Notes on an antibody Fv against a MoaD/ThiS family protein from Aerophobetes bacterium

Target sequence: MPEVLVKFYAGLKEKIGKSEVAVKANNPKEAIDALKYKLGDNFSRWVLGKDGLIKDHYVFLVNEQIVNKENLNTKKLKEGDILHIFPPIAGG

Starting design, VH then VL: VH: QVQLQQPGAEVVKPGASVRLSCKASGYTFLANTFNWVKQRPGQGLEWIGNIIVVLNIINHNEKFKSKATLTADTSSSTAYMQLSSLTSDDSAVYYCARGEYGEPRFDYWGQGTTLTVSS VL: DVQMTQSPASLSVSVGETVTITCRASENIDNNLAWYQQKQGKSPQLLVYAADKLEAGVPSRFSGSGSGTQYSLKINSLQSEDFGSYYCQHDNNLSSTFGSGTKLEIK

The two are predicted to dock like this:
């Protein structure tokens, strides 16, 4: 499995306590599952809903390409790819 | 390294429109906000608006909502601001400044474009 | 809309002095406040963000403080390169407001 760098943005960095984490994964869905395992509640609480699915309004990039939620399990990752996780920006 | 390239000067006639550019290099364009800031000679900084690129959201200072149109072109890593119906009051230096998504600060600034509106 | 009241408008001071510049917000801005330095003829440069966090590469003689509606920038032992204009800024990615600026001049 390729090693990829996961980057966190905005308040997610503070909540997780890191700006980035390396994981091995073939696609973004597997990367998210690896993060659940590696970081536990420090990740899951802020990114996942009670149903175990990604909370609304999160956006994902692989390098320079937006990846829609329905494609997270089909987008192929390569060694050295960067998966970017953007939480929603709260208005107020 | 992160750089924001702006043309140095533009001279235009009253009533015309102009499109100012801000070309970004050295990082992921979609992970940024791009902000536009006006500074008249000898005066302070005035925020015009921004684009939050990954969300495709545009925010304006109400004062500039009808004056400025903000866009971004991800294929060229370039942010744009179009200023319409130009008057002498629009003569100023215009900076582009970037922030990282969700970070409430502008950590990189372009060199500014000096716009002169003159007949 | 958040309004920022910055004072003083100008200061005439000597090298080695300590200066304090203040900003008051019209409402609680939750430390979403930054400070910028602008030298004549140049682009602004970030000094402090999140009210009290020093940007990398900025000398430690600069410091920010405050919370709620009241914020300050302090420059200890002023150096000759510190003369110029200073601006506070509220920003939350959805809107932004600069203070009117403080011009710091050699006495």

Everything here is computed, not measured: the structures are models, and each verdict on binding reflects how favorable a structure prediction model finds that variant's interface.

1. In the presence of p.Leu55Gly in VH, binding to the target appears greatly diminished, so the working design stays as it was. Residues are numbered sequentially along each chain, which puts VH Leu55 in CDR-H2. Its side chain only grazes the target's Val59. With glycine there, the model settles on no reliable placement, so there are no new contacts to read. One plausible reason is that glycine removes a nonpolar side chain and leaves the loop more flexible, though such a light contact doesn't by itself explain so large a predicted loss.

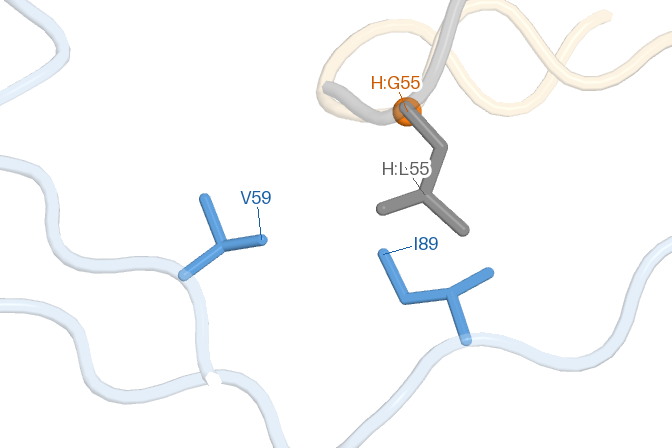
VH p.Leu55Gly in close-up, with the old side chain in gray, the new one in orange, and the target's Val59 and Ile89 in blue. The close-ups each come from a single predicted structure, whose polar contacts are dashed; only those that persist from model to model count as bonds in the text.

2. According to the structural model, p.Glu100Arg in VH strongly decreases binding to the target, and the edit is dropped. Glu100 sits in CDR-H3, where it lies against the target's Tyr9 and forms a salt bridge with the target's Lys13. The arginine variant gives no dependable pose. The likely reason is charge: the edit replaces lysine's negative partner with a second positive group, turning an attraction into a probable repulsion.

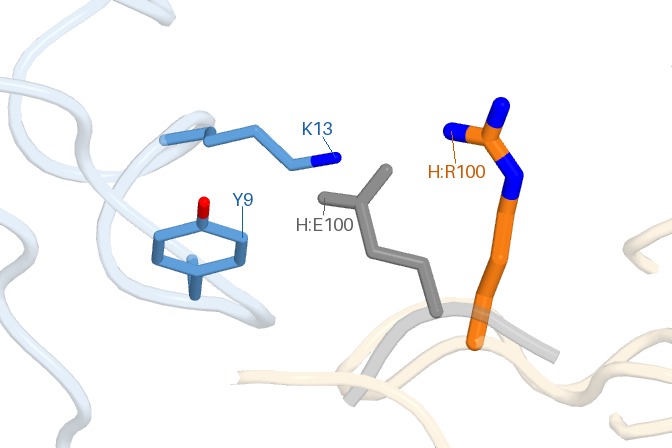
VH p.Glu100Arg, laid onto the earlier design's pose, with the target's Tyr9 and Lys13.

3. What p.Lys53Asn in VL produces, where the target is concerned, is tighter predicted binding, and this variant becomes the working design. Position 53 is in CDR-L2. Neither the original lysine nor the new asparagine keeps a steady contact with the target. The edit swaps a positive charge for a smaller, neutral polar group, but nothing in the contacts says why that should help. It is best taken as a predicted gain without a visible cause.

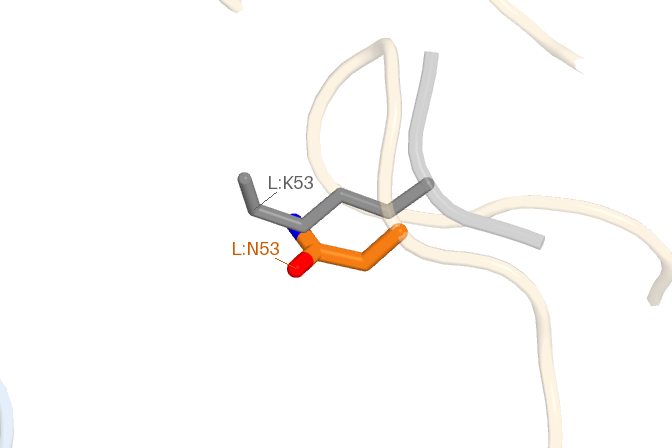
VL p.Lys53Asn in close-up, with no target residue near enough to be drawn.

4. The modelled interface for p.Tyr101Phe in VH is likely much worse than that of the working design, which is kept. Tyr101, in CDR-H3, nestles among the target's Tyr9, Ala10, Phe86 and Ile89, and its side chain hydrogen-bonds to the backbone of Pro87. Phenylalanine keeps the aromatic ring and loses only the hydroxyl, yet the model no longer finds a trustworthy pose. The missing hydrogen bond is the natural suspect, since phenylalanine cannot replace it.

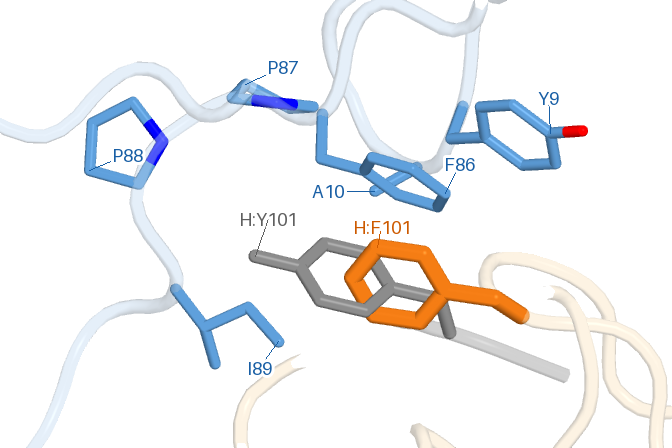
VH p.Tyr101Phe in close-up, with the target's Tyr9, Ala10, Phe86, Pro87, Pro88 and Ile89.

5. In the presence of p.Arg105Tyr in VH, binding to the target appears enhanced, and the edit is carried forward into a new working design. Position 105 lies toward the end of CDR-H3 and has no steady target contact, either as arginine or as tyrosine. The differences are at other VH residues: Thr28 now rests on the target's His84 and Glu100 on its Tyr9, while Tyr101 gives up its contact with Ala10. These shifts are small, and they don't establish how the edit earns its predicted gain.

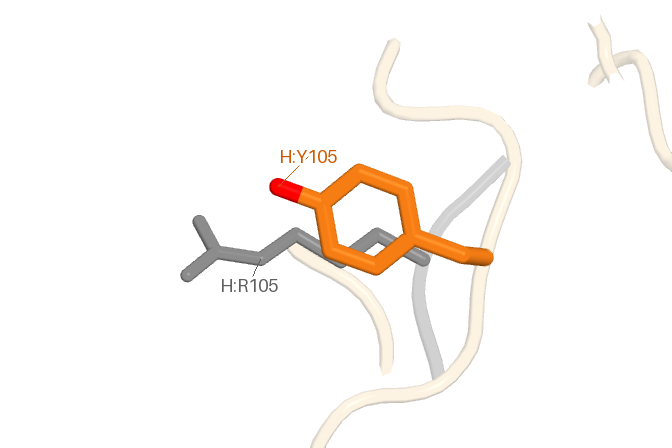
VH p.Arg105Tyr in close-up, with no target residue near enough to be drawn.

6. According to the structural model, p.Asp30Asn in VL leaves binding to the target about unaffected, so the working design doesn't change. Position 30 is in CDR-L1, and neither the aspartate nor the asparagine holds a steady contact with the target. The edit removes a negative charge while keeping a polar side chain of similar size. With no close partner on the target to notice the difference, a flat prediction is unsurprising.

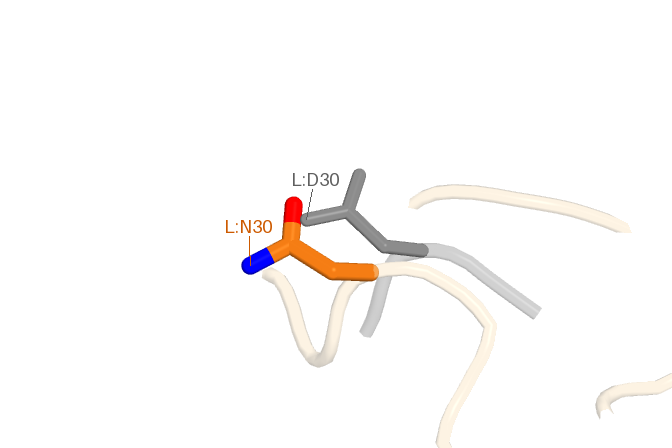
VL p.Asp30Asn in close-up, with no target residue near enough to be drawn.

7. What p.Thr28Ala + p.Phe29Arg + p.Ala31Trp in VH produces, where the target is concerned, is much weaker predicted binding, and all three edits are set aside. They fall together in CDR-H1. Beforehand, Thr28 rests on the target's His84, Phe29 just reaches Glu64, and Ala31 fits against Tyr9 and Phe86. Afterward, the model offers no pose worth interpreting. Tryptophan is far bulkier than alanine and may not fit where Ala31 did, but the edits came as a set, so the loss can't be pinned on any one of them.

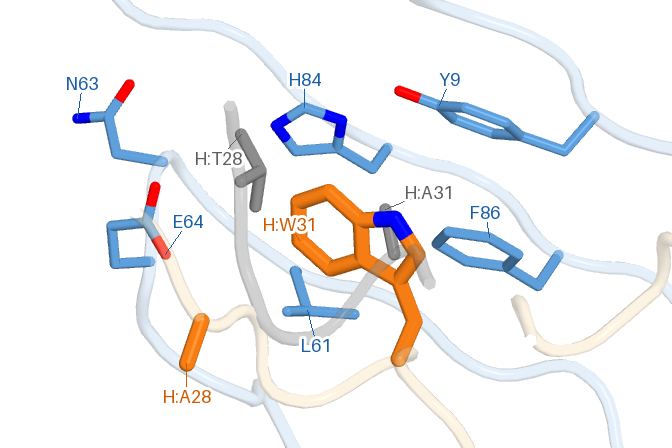
VH p.Ala31Trp and p.Thr28Ala in close-up, with the target's Tyr9, Leu61, Asn63, Glu64, His84 and Phe86.

8. The modelled interface for p.Phe29Lys in VH is likely much worse than that of the working design, which stands. Phe29, in CDR-H1, has only a marginal contact with the target's Glu64. One might expect lysine to suit that acidic neighbor, but the variant yields no reliable pose. Perhaps this position needs a nonpolar, aromatic side chain more than it needs a charge. The slight contact with Glu64 can't account for the size of the predicted drop.

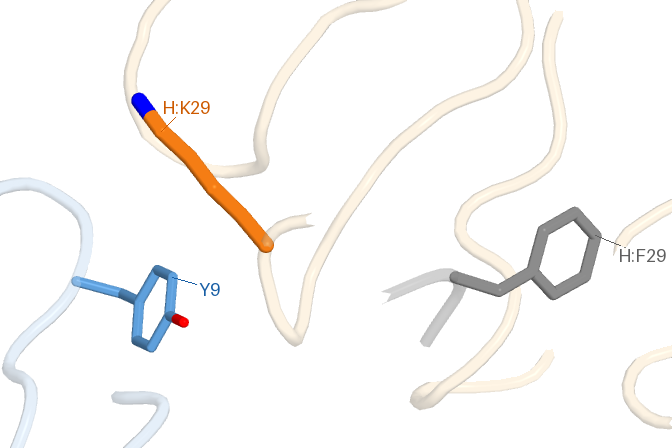
VH p.Phe29Lys, laid onto the earlier design's pose, with the target's Tyr9.

9. In the presence of p.Phe29Tyr + p.Gly102Leu in VH and p.Leu94Arg in VL, binding to the target appears diminished, and the working design is retained. Tyr29 touches Glu64 as lightly as Phe29 did. In CDR-H3, Leu102 makes fuller contact with the target's Ala10 and Ile89 than Gly102 managed. In CDR-L3, Arg94 still lies on Ile89. Other contacts disappear, though: VH Val54 with Ile66, and both VH Tyr101 and VL Asn93 with Ile89. The larger leucine may crowd its neighbors, but this combination doesn't isolate its effect.

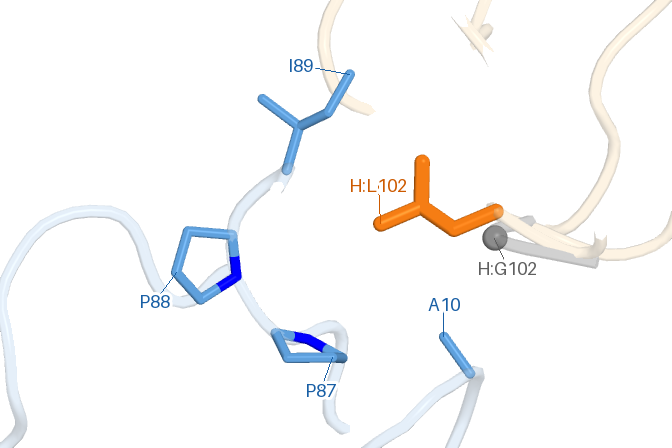
VH p.Gly102Leu in close-up, with the target's Ala10, Pro87, Pro88 and Ile89.

10. According to the structural model, p.Ala31Glu in VH strongly decreases binding to the target, so alanine stays. This CDR-H1 residue sits against the target's Tyr9 and Phe86, and glutamate touches the same pair. The one contact lost is between VH Thr28 and His84. What changes is the character of the side chain: a small nonpolar group becomes a larger, negatively charged one facing two aromatic residues. That is a poor match, and probably the source of the predicted loss.

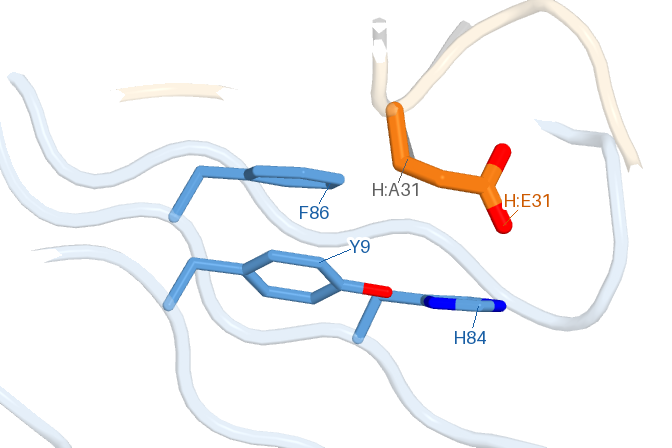
VH p.Ala31Glu in close-up, with the target's Tyr9, His84 and Phe86.

11. What p.Tyr101Leu in VH produces, where the target is concerned, is much weaker predicted binding, and the edit isn't kept. In the working design, Tyr101 lies against the target's Tyr9, Phe86, Pro87 and Ile89 and hydrogen-bonds to the backbone of Pro87. Leucine is nonpolar enough for such surroundings, but it has neither an aromatic ring nor a hydroxyl. The model can't place this variant with confidence, which fits the idea that greasiness alone isn't enough here.

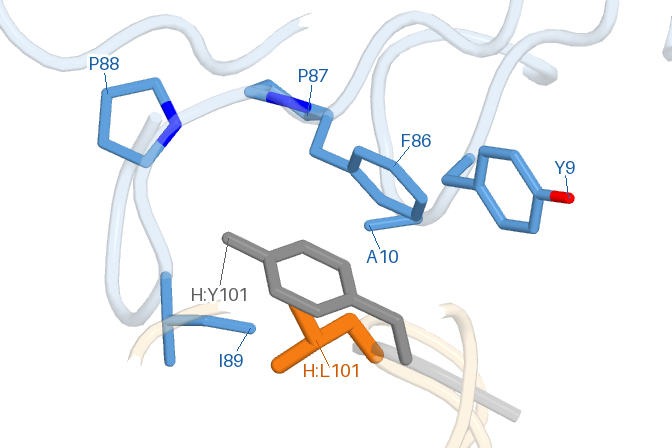
VH p.Tyr101Leu, laid onto the earlier design's pose, with the target's Tyr9, Ala10, Phe86, Pro87, Pro88 and Ile89.

12. The modelled interface for p.Tyr27Phe + p.Tyr101Val + p.Glu103Asp in VH is likely much worse than that of the working design, which remains in place. Phe27 brushes Glu64 just as Tyr27 did, and Asp103 preserves the salt bridge with the target's Lys13. Val101 keeps Phe86 and Ile89 but loses Tyr9, Pro87 and the hydrogen bond. VL Asn93 also lets go of Ile89. There are gains: Leu30's backbone hydrogen-bonds to Glu64, Leu55 reaches Ile89, and Glu100 pairs with Lys7. They evidently don't compensate. The smaller side chain at 101 is a reasonable suspect, though not an isolated one.

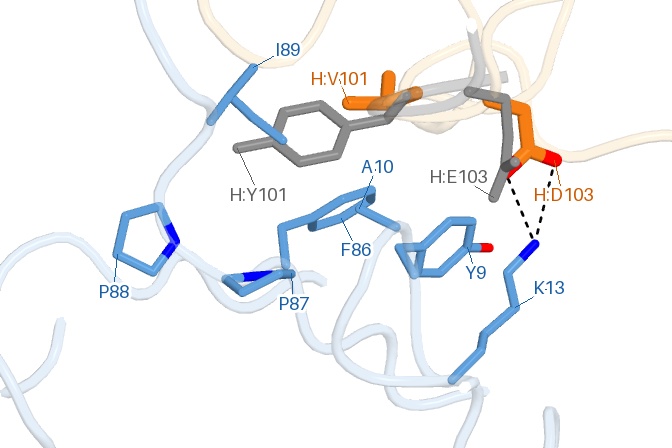
VH p.Tyr101Val and p.Glu103Asp in close-up, with the target's Tyr9, Ala10, Lys13, Phe86, Pro87, Pro88 and Ile89.

13. In the presence of p.Tyr27Arg + p.Tyr101Phe in VH and p.Asn93Gln in VL, binding to the target appears diminished, and none of the three edits is adopted. Arg27 ends up close to the target's Lys7, which has the same charge. Phe101 still covers Tyr9, Ala10, Phe86 and Ile89, but without the hydrogen bond to Pro87. Gln93 has only a faint contact with Ile89, where Asn93 sat firmly. Each change could plausibly cost something, and the lost hydrogen bond agrees with the earlier result for phenylalanine alone, but their shares can't be separated.

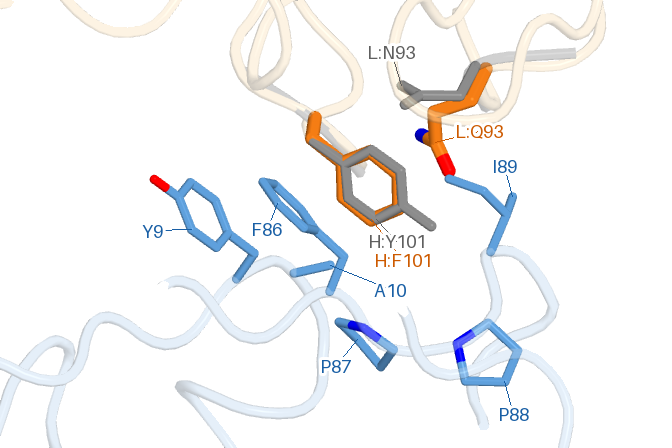
VH p.Tyr101Phe and VL p.Asn93Gln in close-up, with the target's Tyr9, Ala10, Phe86, Pro87, Pro88 and Ile89.

14. According to the structural model, p.Leu94Arg in VL leaves binding to the target about unaffected, and the working design keeps its leucine. Leu94, in CDR-L3, sits on the target's Ile89, while Arg94 moves over to Gly91. One modest contact replaces another, which may be why the prediction barely moves. It also suggests that this edit wasn't the main problem when it appeared alongside p.Phe29Tyr and p.Gly102Leu.

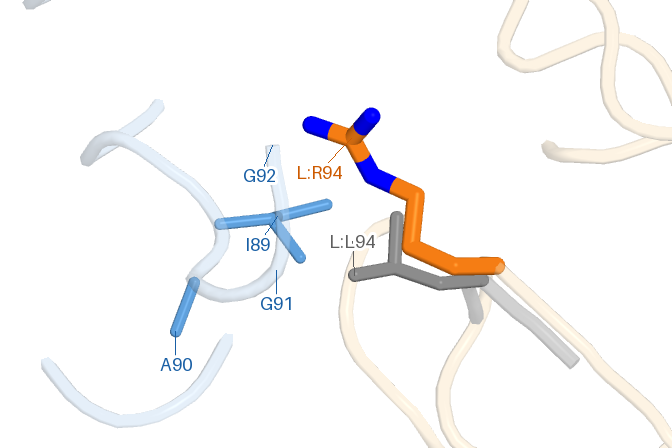
VL p.Leu94Arg in close-up, with the target's Ile89, Ala90, Gly91 and Gly92.

15. What p.Asn32Ser + p.Ile57Gln in VH and p.Leu94Tyr in VL produces, where the target is concerned, is tighter predicted binding, and the trio is carried forward. VH positions 32 (CDR-H1) and 57 (CDR-H2) have no steady target contact before or after. The visible change is at VL 94: leucine touches only Ile89, whereas tyrosine covers Ile89, Gly91 and Gly92 and its side chain hydrogen-bonds to the backbone of Ile89. A ring plus a hydroxyl offers more to hold on to, but the contribution of the two VH edits remains unknown.

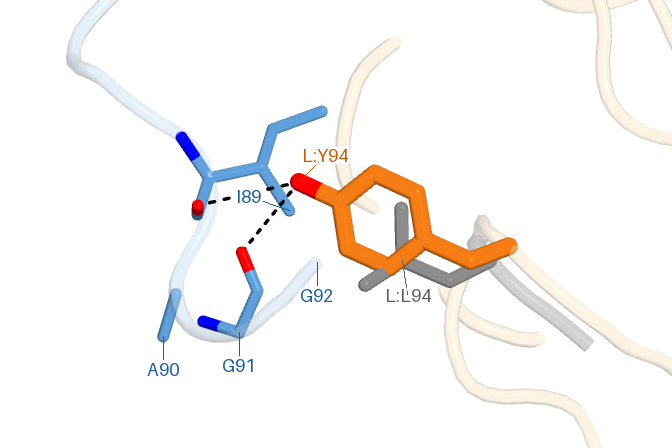
VL p.Leu94Tyr in close-up, with the target's Ile89, Ala90, Gly91 and Gly92.

That last variant is the overall best, and it is predicted to bind far better than the starting design. It carries p.Asn32Ser, p.Ile57Gln and p.Arg105Tyr in VH, and p.Lys53Asn and p.Leu94Tyr in VL.

Final design, VH then VL: VH: QVQLQQPGAEVVKPGASVRLSCKASGYTFLASTFNWVKQRPGQGLEWIGNIIVVLNQINHNEKFKSKATLTADTSSSTAYMQLSSLTSDDSAVYYCARGEYGEPYFDYWGQGTTLTVSS VL: DVQMTQSPASLSVSVGETVTITCRASENIDNNLAWYQQKQGKSPQLLVYAADNLEAGVPSRFSGSGSGTQYSLKINSLQSEDFGSYYCQHDNNYSSTFGSGTKLEIK

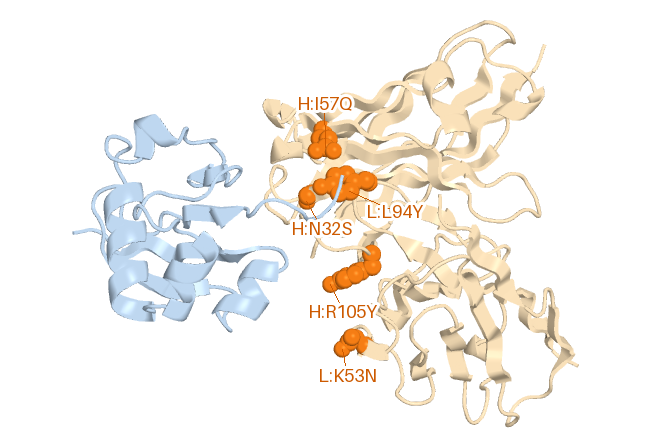
The whole final complex, with the target in pale blue, the binder in pale orange, and the side chains that differ from the start as orange spheres.

So what does this target want from a binder? The predictions favor a tyrosine at VH 101 above all. It sits among Tyr9, Phe86, Pro87 and Ile89 and hydrogen-bonds to the backbone of Pro87. Phenylalanine and leucine each look much worse alone, and valine fares no better in company. Next to it, VH 100 should be acidic to pair with Lys13; arginine there is predicted to be very costly. Glu103 pairs with the same lysine, and aspartate can keep that bridge, but it was never tried alone.

In CDR-H1, the predictions favor a small, uncharged residue at VH 31, against Tyr9 and Phe86. Glutamate is strongly disfavored, and tryptophan failed only as part of a set. Lysine is a poor choice at VH 29, and glycine at VH 55, even though the original residues barely contact the target. In CDR-H2, Val54 supplies nonpolar contact with Ile66 and Phe86, but it was never varied.

On the light chain, Asn93 rests on Ile89, and VL 94 faces the target's tail of Ile89, Gly91 and Gly92. Leucine and arginine look equivalent at 94, while tyrosine makes the richest contacts, with the caveat that it arrived with two other edits. Finally, VL p.Lys53Asn and VH p.Arg105Tyr each improve the prediction without a steady contact of their own, so positions outside the direct interface are worth testing, even when the model can't show why they matter.